User: How does this starting nanobody sit on its target, the TRAM domain of the ribosomal protein uS12 methylthiotransferase RimO from Protochlamydia amoebophila?

Target: KKMIGKKIAVVVEGYHPETELLMIGRHTGQCPDIDGQVLINDGRKVKAFGEIYTVEITDVADYDLVGHVI

Starting nanobody: QVQLQESGGGLVQAGGSLRLSCAASGRTSSIYVMGWFRQAPGKEREFVTAINVGYGYTNYADSVKGRFTISRDNAKNTAYLQMNSLKPEDTAVYYCAGFGLSSRSSAGRWRYWGQGTQVTVSS

Folding the sequences together gives this model.
């Protein structure tokens, strides 16, 4: 899909369980084509988990998205 | 397919230094974090340090902070582990690892592993 470059709203849920250098979130919309997690490759601007941040998508793997908080 | 190749292990006296290298080849764009783990005989494998490939920020296990430094040469897809002030308790097989996405099951994991290189610190 052509998600790369899109800026979407993501609820940042916490650190990845296997490495604290990455965070995990879920996009806030109801998107029937995408039901995976968002891997956050740069979450340095995140101040609190459970909050919504704008994430720019930089990679896609099957149903998972990868991006950074802007 | 990603392959990781460690080098630089060996025998060193306590207080000495070693530099390990981990060269990544293949589909290296699928690696988001490179890291080092170690395993001493009879113990569980433990995390040592990691570096975010895209943005360069790092973390360290408490036992190595101030003594070990991870860095990366982006042009060579190579991570380095500079180990200073080595202690006998640092003796272990050191494994390079790469964090990548699974094709169908999760947002990622430590998916790629080197064969390991032995570091032995004599007193």
């Amino acid at each position: 899909k052509k998600m790369i470059g899109k800026k979407i709203a993501v609820v940042v849920e916490g650190y990845h369980p296997e490495t604290e250098l990455l965070m995990i979130g879920r996009h806030t919309g109801q998107c029937p084509d995408i039901d995976g997690q968002v891997l956050i490759n740069d979450g340095r601007k995140v101040k609190a988990f459970g909050e919504i941040y704008t994430v720019e998508i930089t990679d896609v793997a099957d149903y998972d998205l990868v991006g950074h908080v802007i | 397919q990603v392959q990781l190749q460690e080098s630089g292990g060996g025998l060193v006296q306590a207080g000495g230094s070693l530099r390990l290298s981990c060269a990544a080849s293949g589909r290296t764009s699928s690696i988001y974090v490179m890291g080092w783990f170690r395993q001493a005989p009879g113990k569980e494998r433990e995390f040592v340090t990691a570096i975010n490939v895209g943005y360069g920020y790092t973390n360290y296990a408490d036992s190595v902070k101030g003594r070990f430094t991870i860095s990366r040469d982006n042009a060579k897809n190579t991570a380095y582990l500079q180990m200073n002030s080595l202690k006998p308790e640092d003796t272990a097989v050191y494994y390079c690892a790469g964090f990548g996405l699974s094709s169908r099951s999760s947002a990622g994991r430590w998916r790629y592993w080197g064969q390991g290189t032995q570091v032995t610190v004599s007193s």

Expert: All three binding loops take part. Numbering sequentially along each chain, Tyr32 in CDR1 lies against target Leu39 and Val66, while Val33 covers target Leu21 and Leu22. CDR2 meets the target loops around Leu21 and Asn41, and CDR3 reaches from target His16 across the neighbouring strands. Every structure and outcome here is a computed prediction, untested by experiment.

User: What happens with N52K and Y57R in CDR2?

Expert: The pair is predicted to improve binding, and this mutant becomes the incumbent, the design that subsequent edits build on and are compared with. Lys52 keeps the hydrogen bond Asn52 makes to the backbone of target Asn41, adds one to its side chain, and rests against target Leu22, probably thanks to its longer reach. Arg57 stays on target Leu21 but gives up the tyrosine's hydrogen bonds to the target backbone.

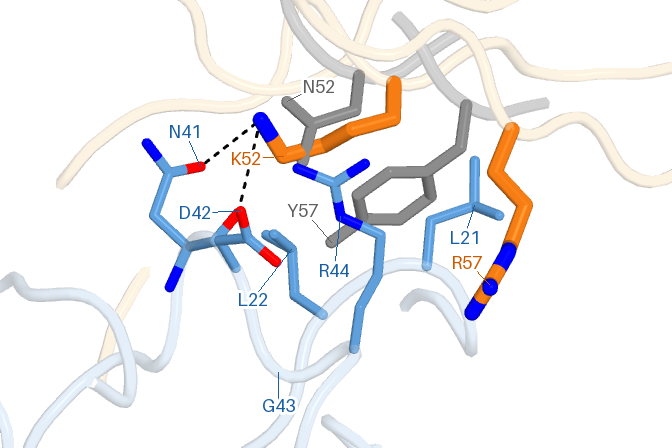
N52K and Y57R, with old side chains in gray, new ones in orange, and target residues including Leu21, Leu22 and Asn41 in blue. Only one of the repeated predictions is pictured each time, with dashes for its possible hydrogen bonds; a bond that most other predictions lack is treated as absent in the text.

User: What about Y32R in CDR1 with F99T in CDR3?

Expert: Computed binding goes down sharply. In the incumbent, Tyr32 covers target Leu39 and Val66 and hydrogen-bonds to target Asp59, while Phe99 meets target His16, Thr19 and Leu22. The mutant cannot be placed reliably, so lost hydrophobic packing is only a plausible cause.

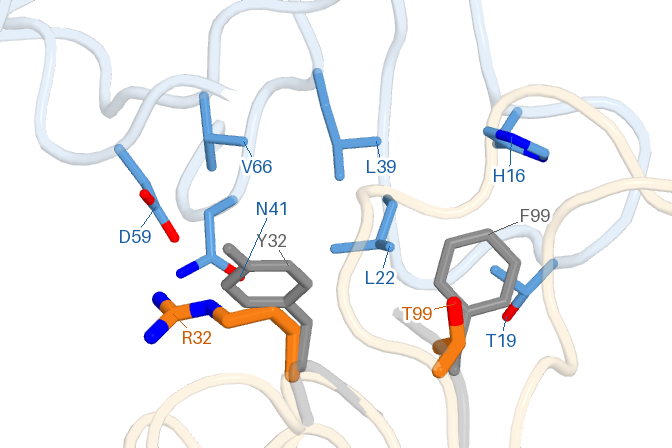
Y32R and F99T, overlaid on the earlier design's pose, near target His16, Leu22, Leu39 and Asp59.

User: How do A107K and G108L in CDR3 fare?

Expert: They score below the incumbent. Ala107 touches target Leu39 and bonds through its backbone to target His16 and Gln37, whereas Lys107 finds no stable partner. Leu108 picks up target Leu39, but binder Leu101 leaves target Ala61 and Val66. A long, charged side chain may fit poorly at 107.

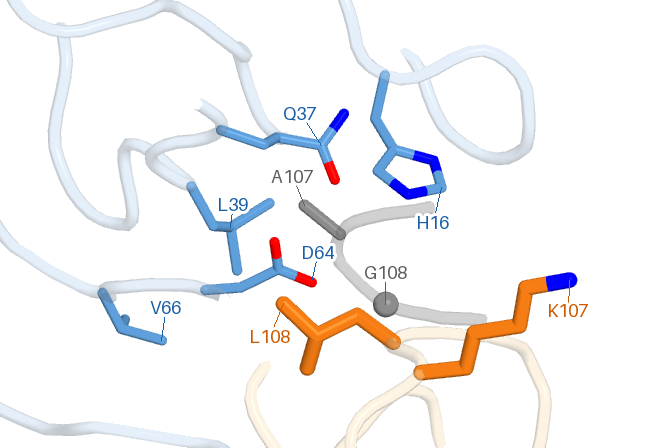
A107K and G108L beside target His16, Gln37 and Leu39.

User: And Y32N with R104Y in CDR3?

Expert: This pair is predicted to impair binding greatly. Asn32 reaches target Leu22 and hydrogen-bonds to Asn41, but loses the tyrosine's hold on target Leu39, Val66 and Asp59. Binder position 104 has little contact either way, which points to the missing ring without proving it responsible.

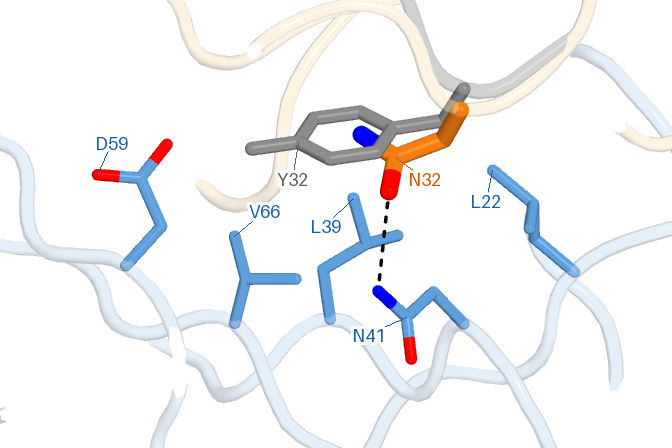
Y32N among target Leu22, Leu39, Asn41, Asp59 and Val66.

User: What do A50L in CDR2 and G108T do?

Expert: The mutant scores far below the incumbent. Ala50 only grazes target Leu21, while Leu50 presses on both it and Thr19. Thr108 bonds to target Glu18 in place of the glycine's backbone bond to His16, and binder Ala107 loses target His16 and Leu39. The added bulk may displace CDR3.

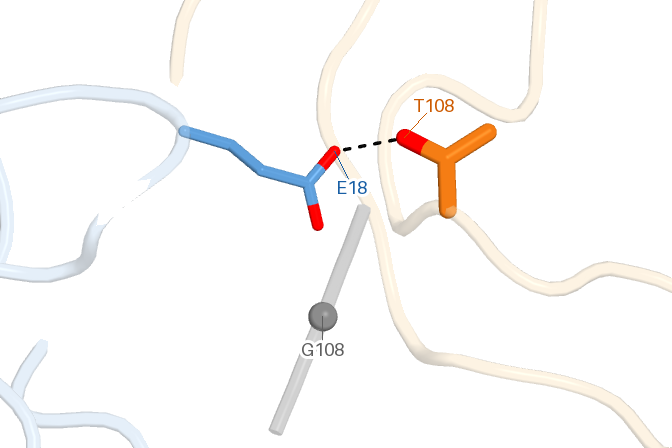
G108T near target Glu18, with the old binder overlaid on the new pose.

User: What about S102G and A107P in CDR3?

Expert: Computed binding goes up, and both edits join the incumbent. Pro107 trades the alanine's backbone hydrogen bonds for broader packing across target Ile24, Gln37, Leu39 and Asp64. Its compact ring probably suits this strand surface and may stiffen the loop. Gly102 gives up only the serine's faint touch on target Asp64, though it could also affect the loop's shape.

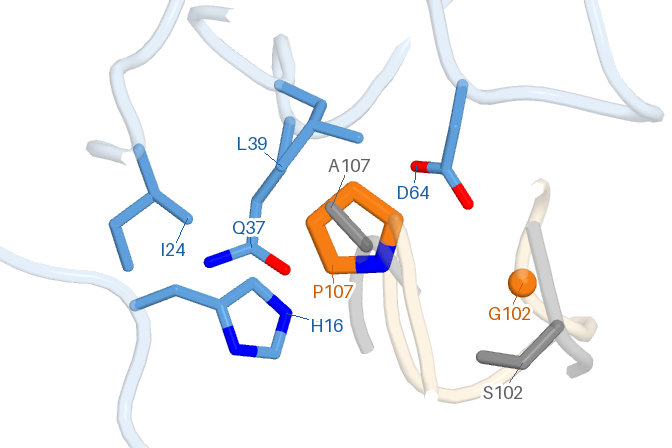
S102G and A107P with target Ile24, Gln37, Leu39 and Asp64.

User: How about P107F with G108E?

Expert: Together they are predicted to impair binding. Phe107 keeps target Ile24 and Gln37 but, despite its size, loses Leu39 and Asp64. Glu108 touches target Leu39 while bringing its negative charge close to target Asp64, a likely repulsion. Binder Tyr32 also loses its bond to target Asp59.

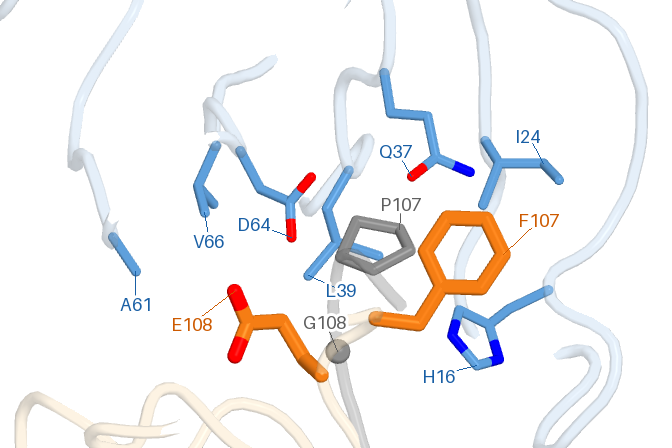
P107F and G108E near target Ile24, Gln37, Leu39 and Asp64.

User: What if K52N and R57Y restore the original CDR2?

Expert: That mutant scores below the incumbent. Asn52 makes both kinds of hydrogen bond to target Asn41 but lacks the lysine's packing there and on Leu22. Tyr57 leans on target Arg44 instead of Leu21. This suggests that the Lys52 and Arg57 pair helps through nonpolar contact with the target's leucines.

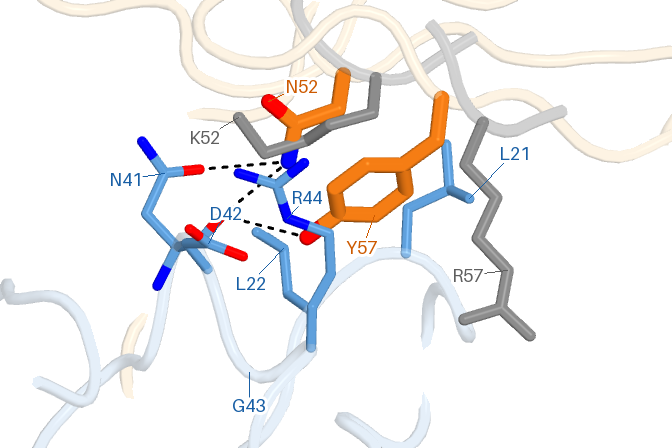
K52N and R57Y beside target Leu21, Leu22, Asn41 and Arg44.

User: And Y55W in CDR2 with S106N in CDR3?

Expert: Computed binding goes down steeply. Trp55 lies against target Asp42 and Arg44 just as the tyrosine does. Asn106 loses the serine's hydrogen bond to target His16 and merely brushes Asp64. That loss may matter, but the contacts do not fully explain so large a drop.

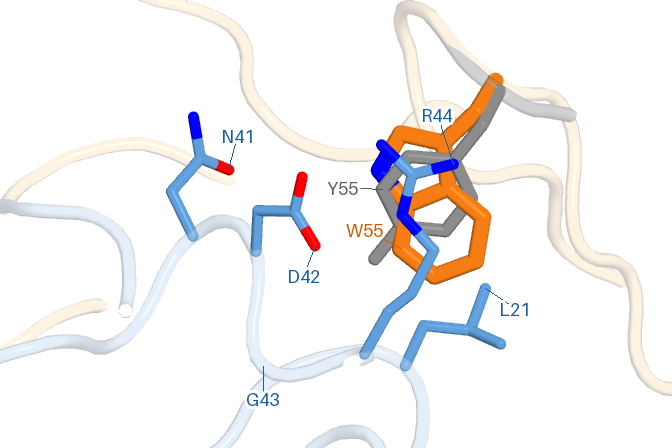
Y55W near target Asn41, Asp42 and Arg44.

User: What comes of Y32D and Y55R?

Expert: They score far below the incumbent, and no dependable placement emerges. Charge offers a possible reason: Asp32 replaces a tyrosine that bonds to the negative target Asp59, and Arg55 replaces one that rests on the positive target Arg44. Both aromatic surfaces also disappear.

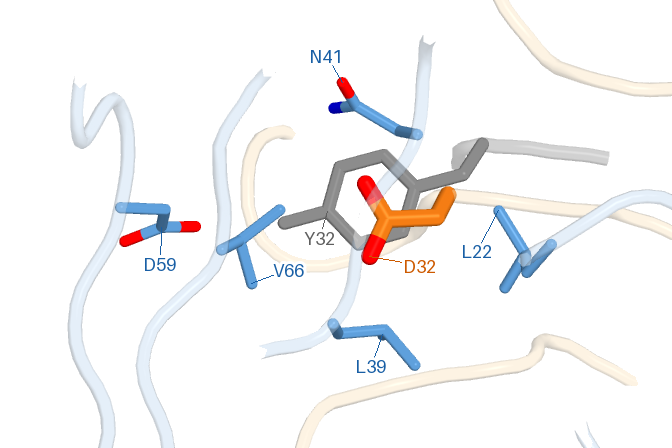
Y32D with target Leu39, Asp59 and Val66.

User: What about N59G in CDR2 with S106N?

Expert: These edits are predicted to impair binding. Binder Asn59 hydrogen-bonds to target Glu20 and touches Leu21, whereas glycine, having no side chain, hardly reaches either. Asn106 again forfeits the bond to target His16. Either loss could contribute.

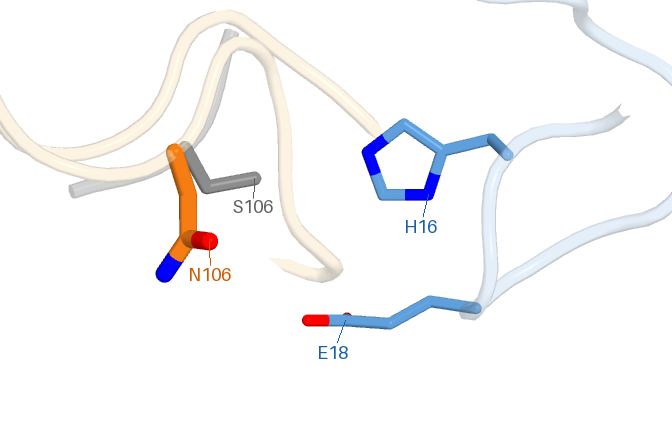
S106N beside target His16 and Glu18.

User: How do F99I and G108Y fare?

Expert: The mutant scores above the incumbent and replaces it. Where Gly108 offers only a backbone bond to target His16, Tyr108 spreads over target Ile24, Gln37 and Leu39 and hydrogen-bonds to the Leu39 backbone. A ring with a polar tip seems well matched to these strands. The smaller Ile99 keeps target Thr19 and Leu22 while releasing His16, and may make room for the tyrosine, so neither edit earns the credit alone.

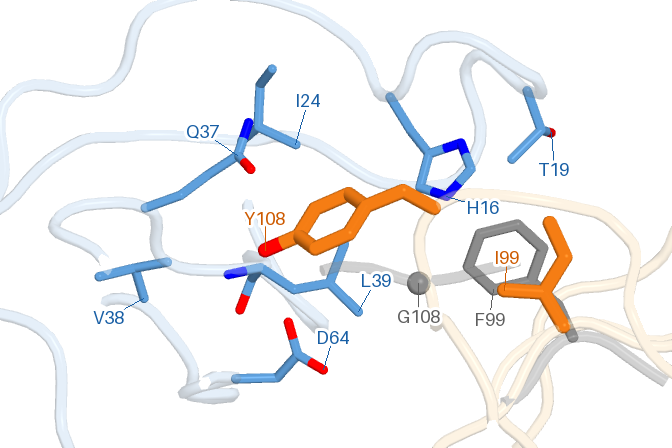
F99I and G108Y among target Thr19, Ile24, Gln37 and Leu39.

User: And K52R with Y55R?

Expert: Computed binding goes down a long way. The mutant's position is too uncertain to read contacts from. Arginine keeps the charge of Lys52, but its broader tip may not fit between target Leu22 and Asn41, and Arg55 again risks repelling target Arg44.

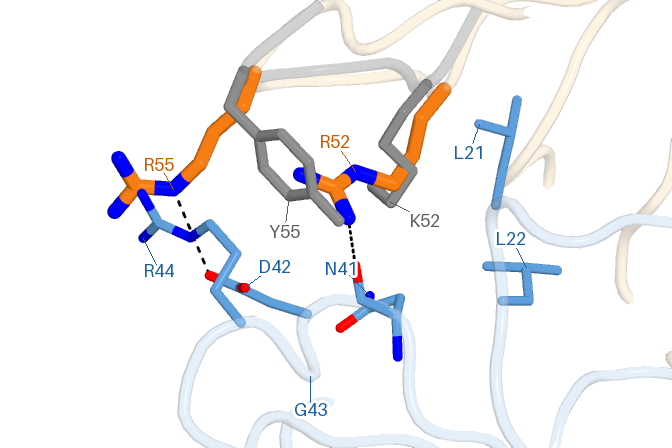
K52R and Y55R near target Leu22, Asn41, Asp42 and Arg44.

User: What do K52N and Y108R do?

Expert: They are predicted to impair binding severely. Asn52 bonds to the target backbone at Leu21 and Asn41 but lacks the lysine's packing. Arg108 bonds to target Gln37 without covering Ile24 and Leu39 as the tyrosine does. Hydrogen bonds alone appear a poor substitute for that buried surface.

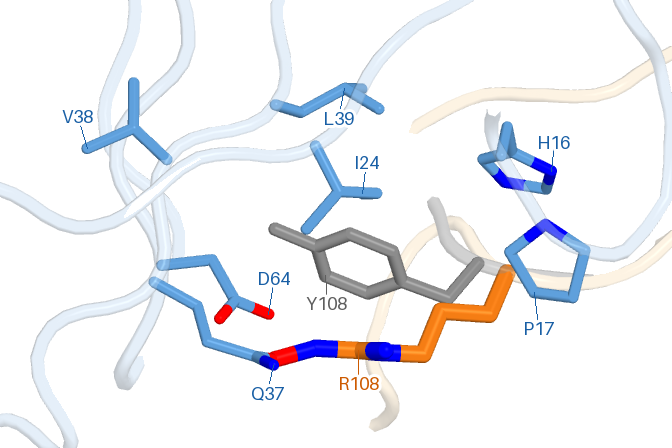
Y108R with target Ile24, Gln37 and Leu39.

User: How about Y55H and I99F?

Expert: This mutant scores far below the incumbent. His55 loses target Asp42 and Arg44 and only skims Asn41. Phe99 adds target His16 and Glu18, but binder Tyr32 leaves target Leu22, and binder Leu101 leaves target Asp59 and Val60. Histidine may be too short, and phenylalanine may crowd an interface that now holds Tyr108.

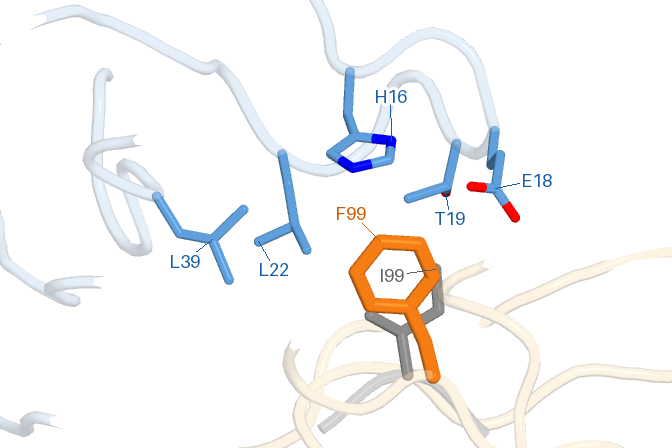
I99F beside target His16, Glu18, Thr19 and Leu22.

User: What about R57W with W110F in CDR3?

Expert: Computed binding goes down heavily. Trp57 exchanges target Leu21 for Arg44, while Phe110 stays on target Glu18 and adds a backbone bond to it. CDR2 gains hydrogen bonds, but binder Tyr32 and Lys52 both lose target Leu22, and Tyr32 also loses target Leu39. Uncovering those leucines is a plausible cost.

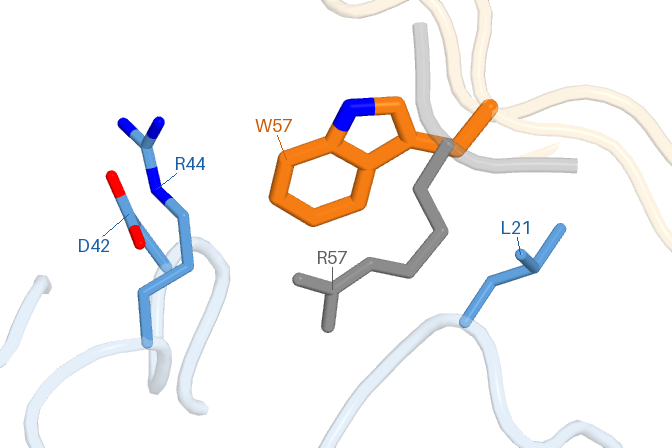
R57W near target Leu21, Asp42 and Arg44.

User: Which design comes out best overall?

Expert: The incumbent carrying N52K, Y57R, F99I, S102G, A107P and G108Y. It scores far above the start, and its interface is predicted with confidence.

Its sequence: QVQLQESGGGLVQAGGSLRLSCAASGRTSSIYVMGWFRQAPGKEREFVTAIKVGYGRTNYADSVKGRFTISRDNAKNTAYLQMNSLKPEDTAVYYCAGIGLGSRSSPYRWRYWGQGTQVTVSS

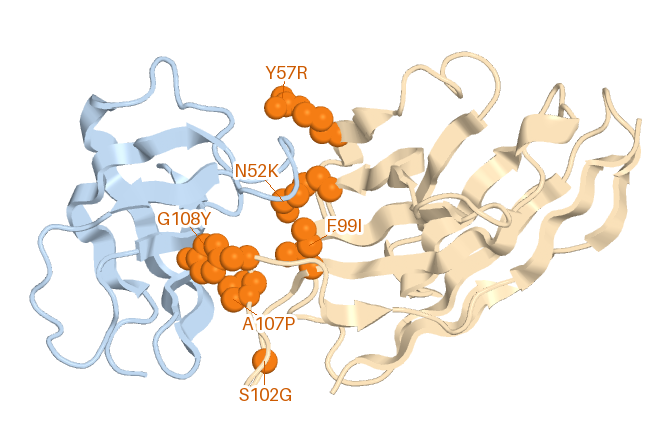
The whole final complex, with the target pale blue, the binder pale orange, and side chains that differ from the start as orange spheres.

User: What does this target want from a binder?

Expert: The predictions favor covering two hydrophobic patches, with hydrogen bonds alongside, although paired edits leave each position's role an inference. Around target Leu21 and Leu22, they favor aliphatic binder residues, Val33 and Ile99, and the long stems of Lys52 and Arg57. On the strands around target Ile24, Leu39 and Val66, they favor a compact Pro107 and tyrosines at 32 and 108, which both pack and hydrogen-bond. At the rim, they favor keeping binder Tyr55 against target Asp42 and Arg44, and binder Asn59 bonded to target Glu20.

They argue against replacing binder Tyr32 or Tyr55, putting a bulky side chain at 107 or a charge at 108, and trading packing on the target's leucines for polar contacts alone.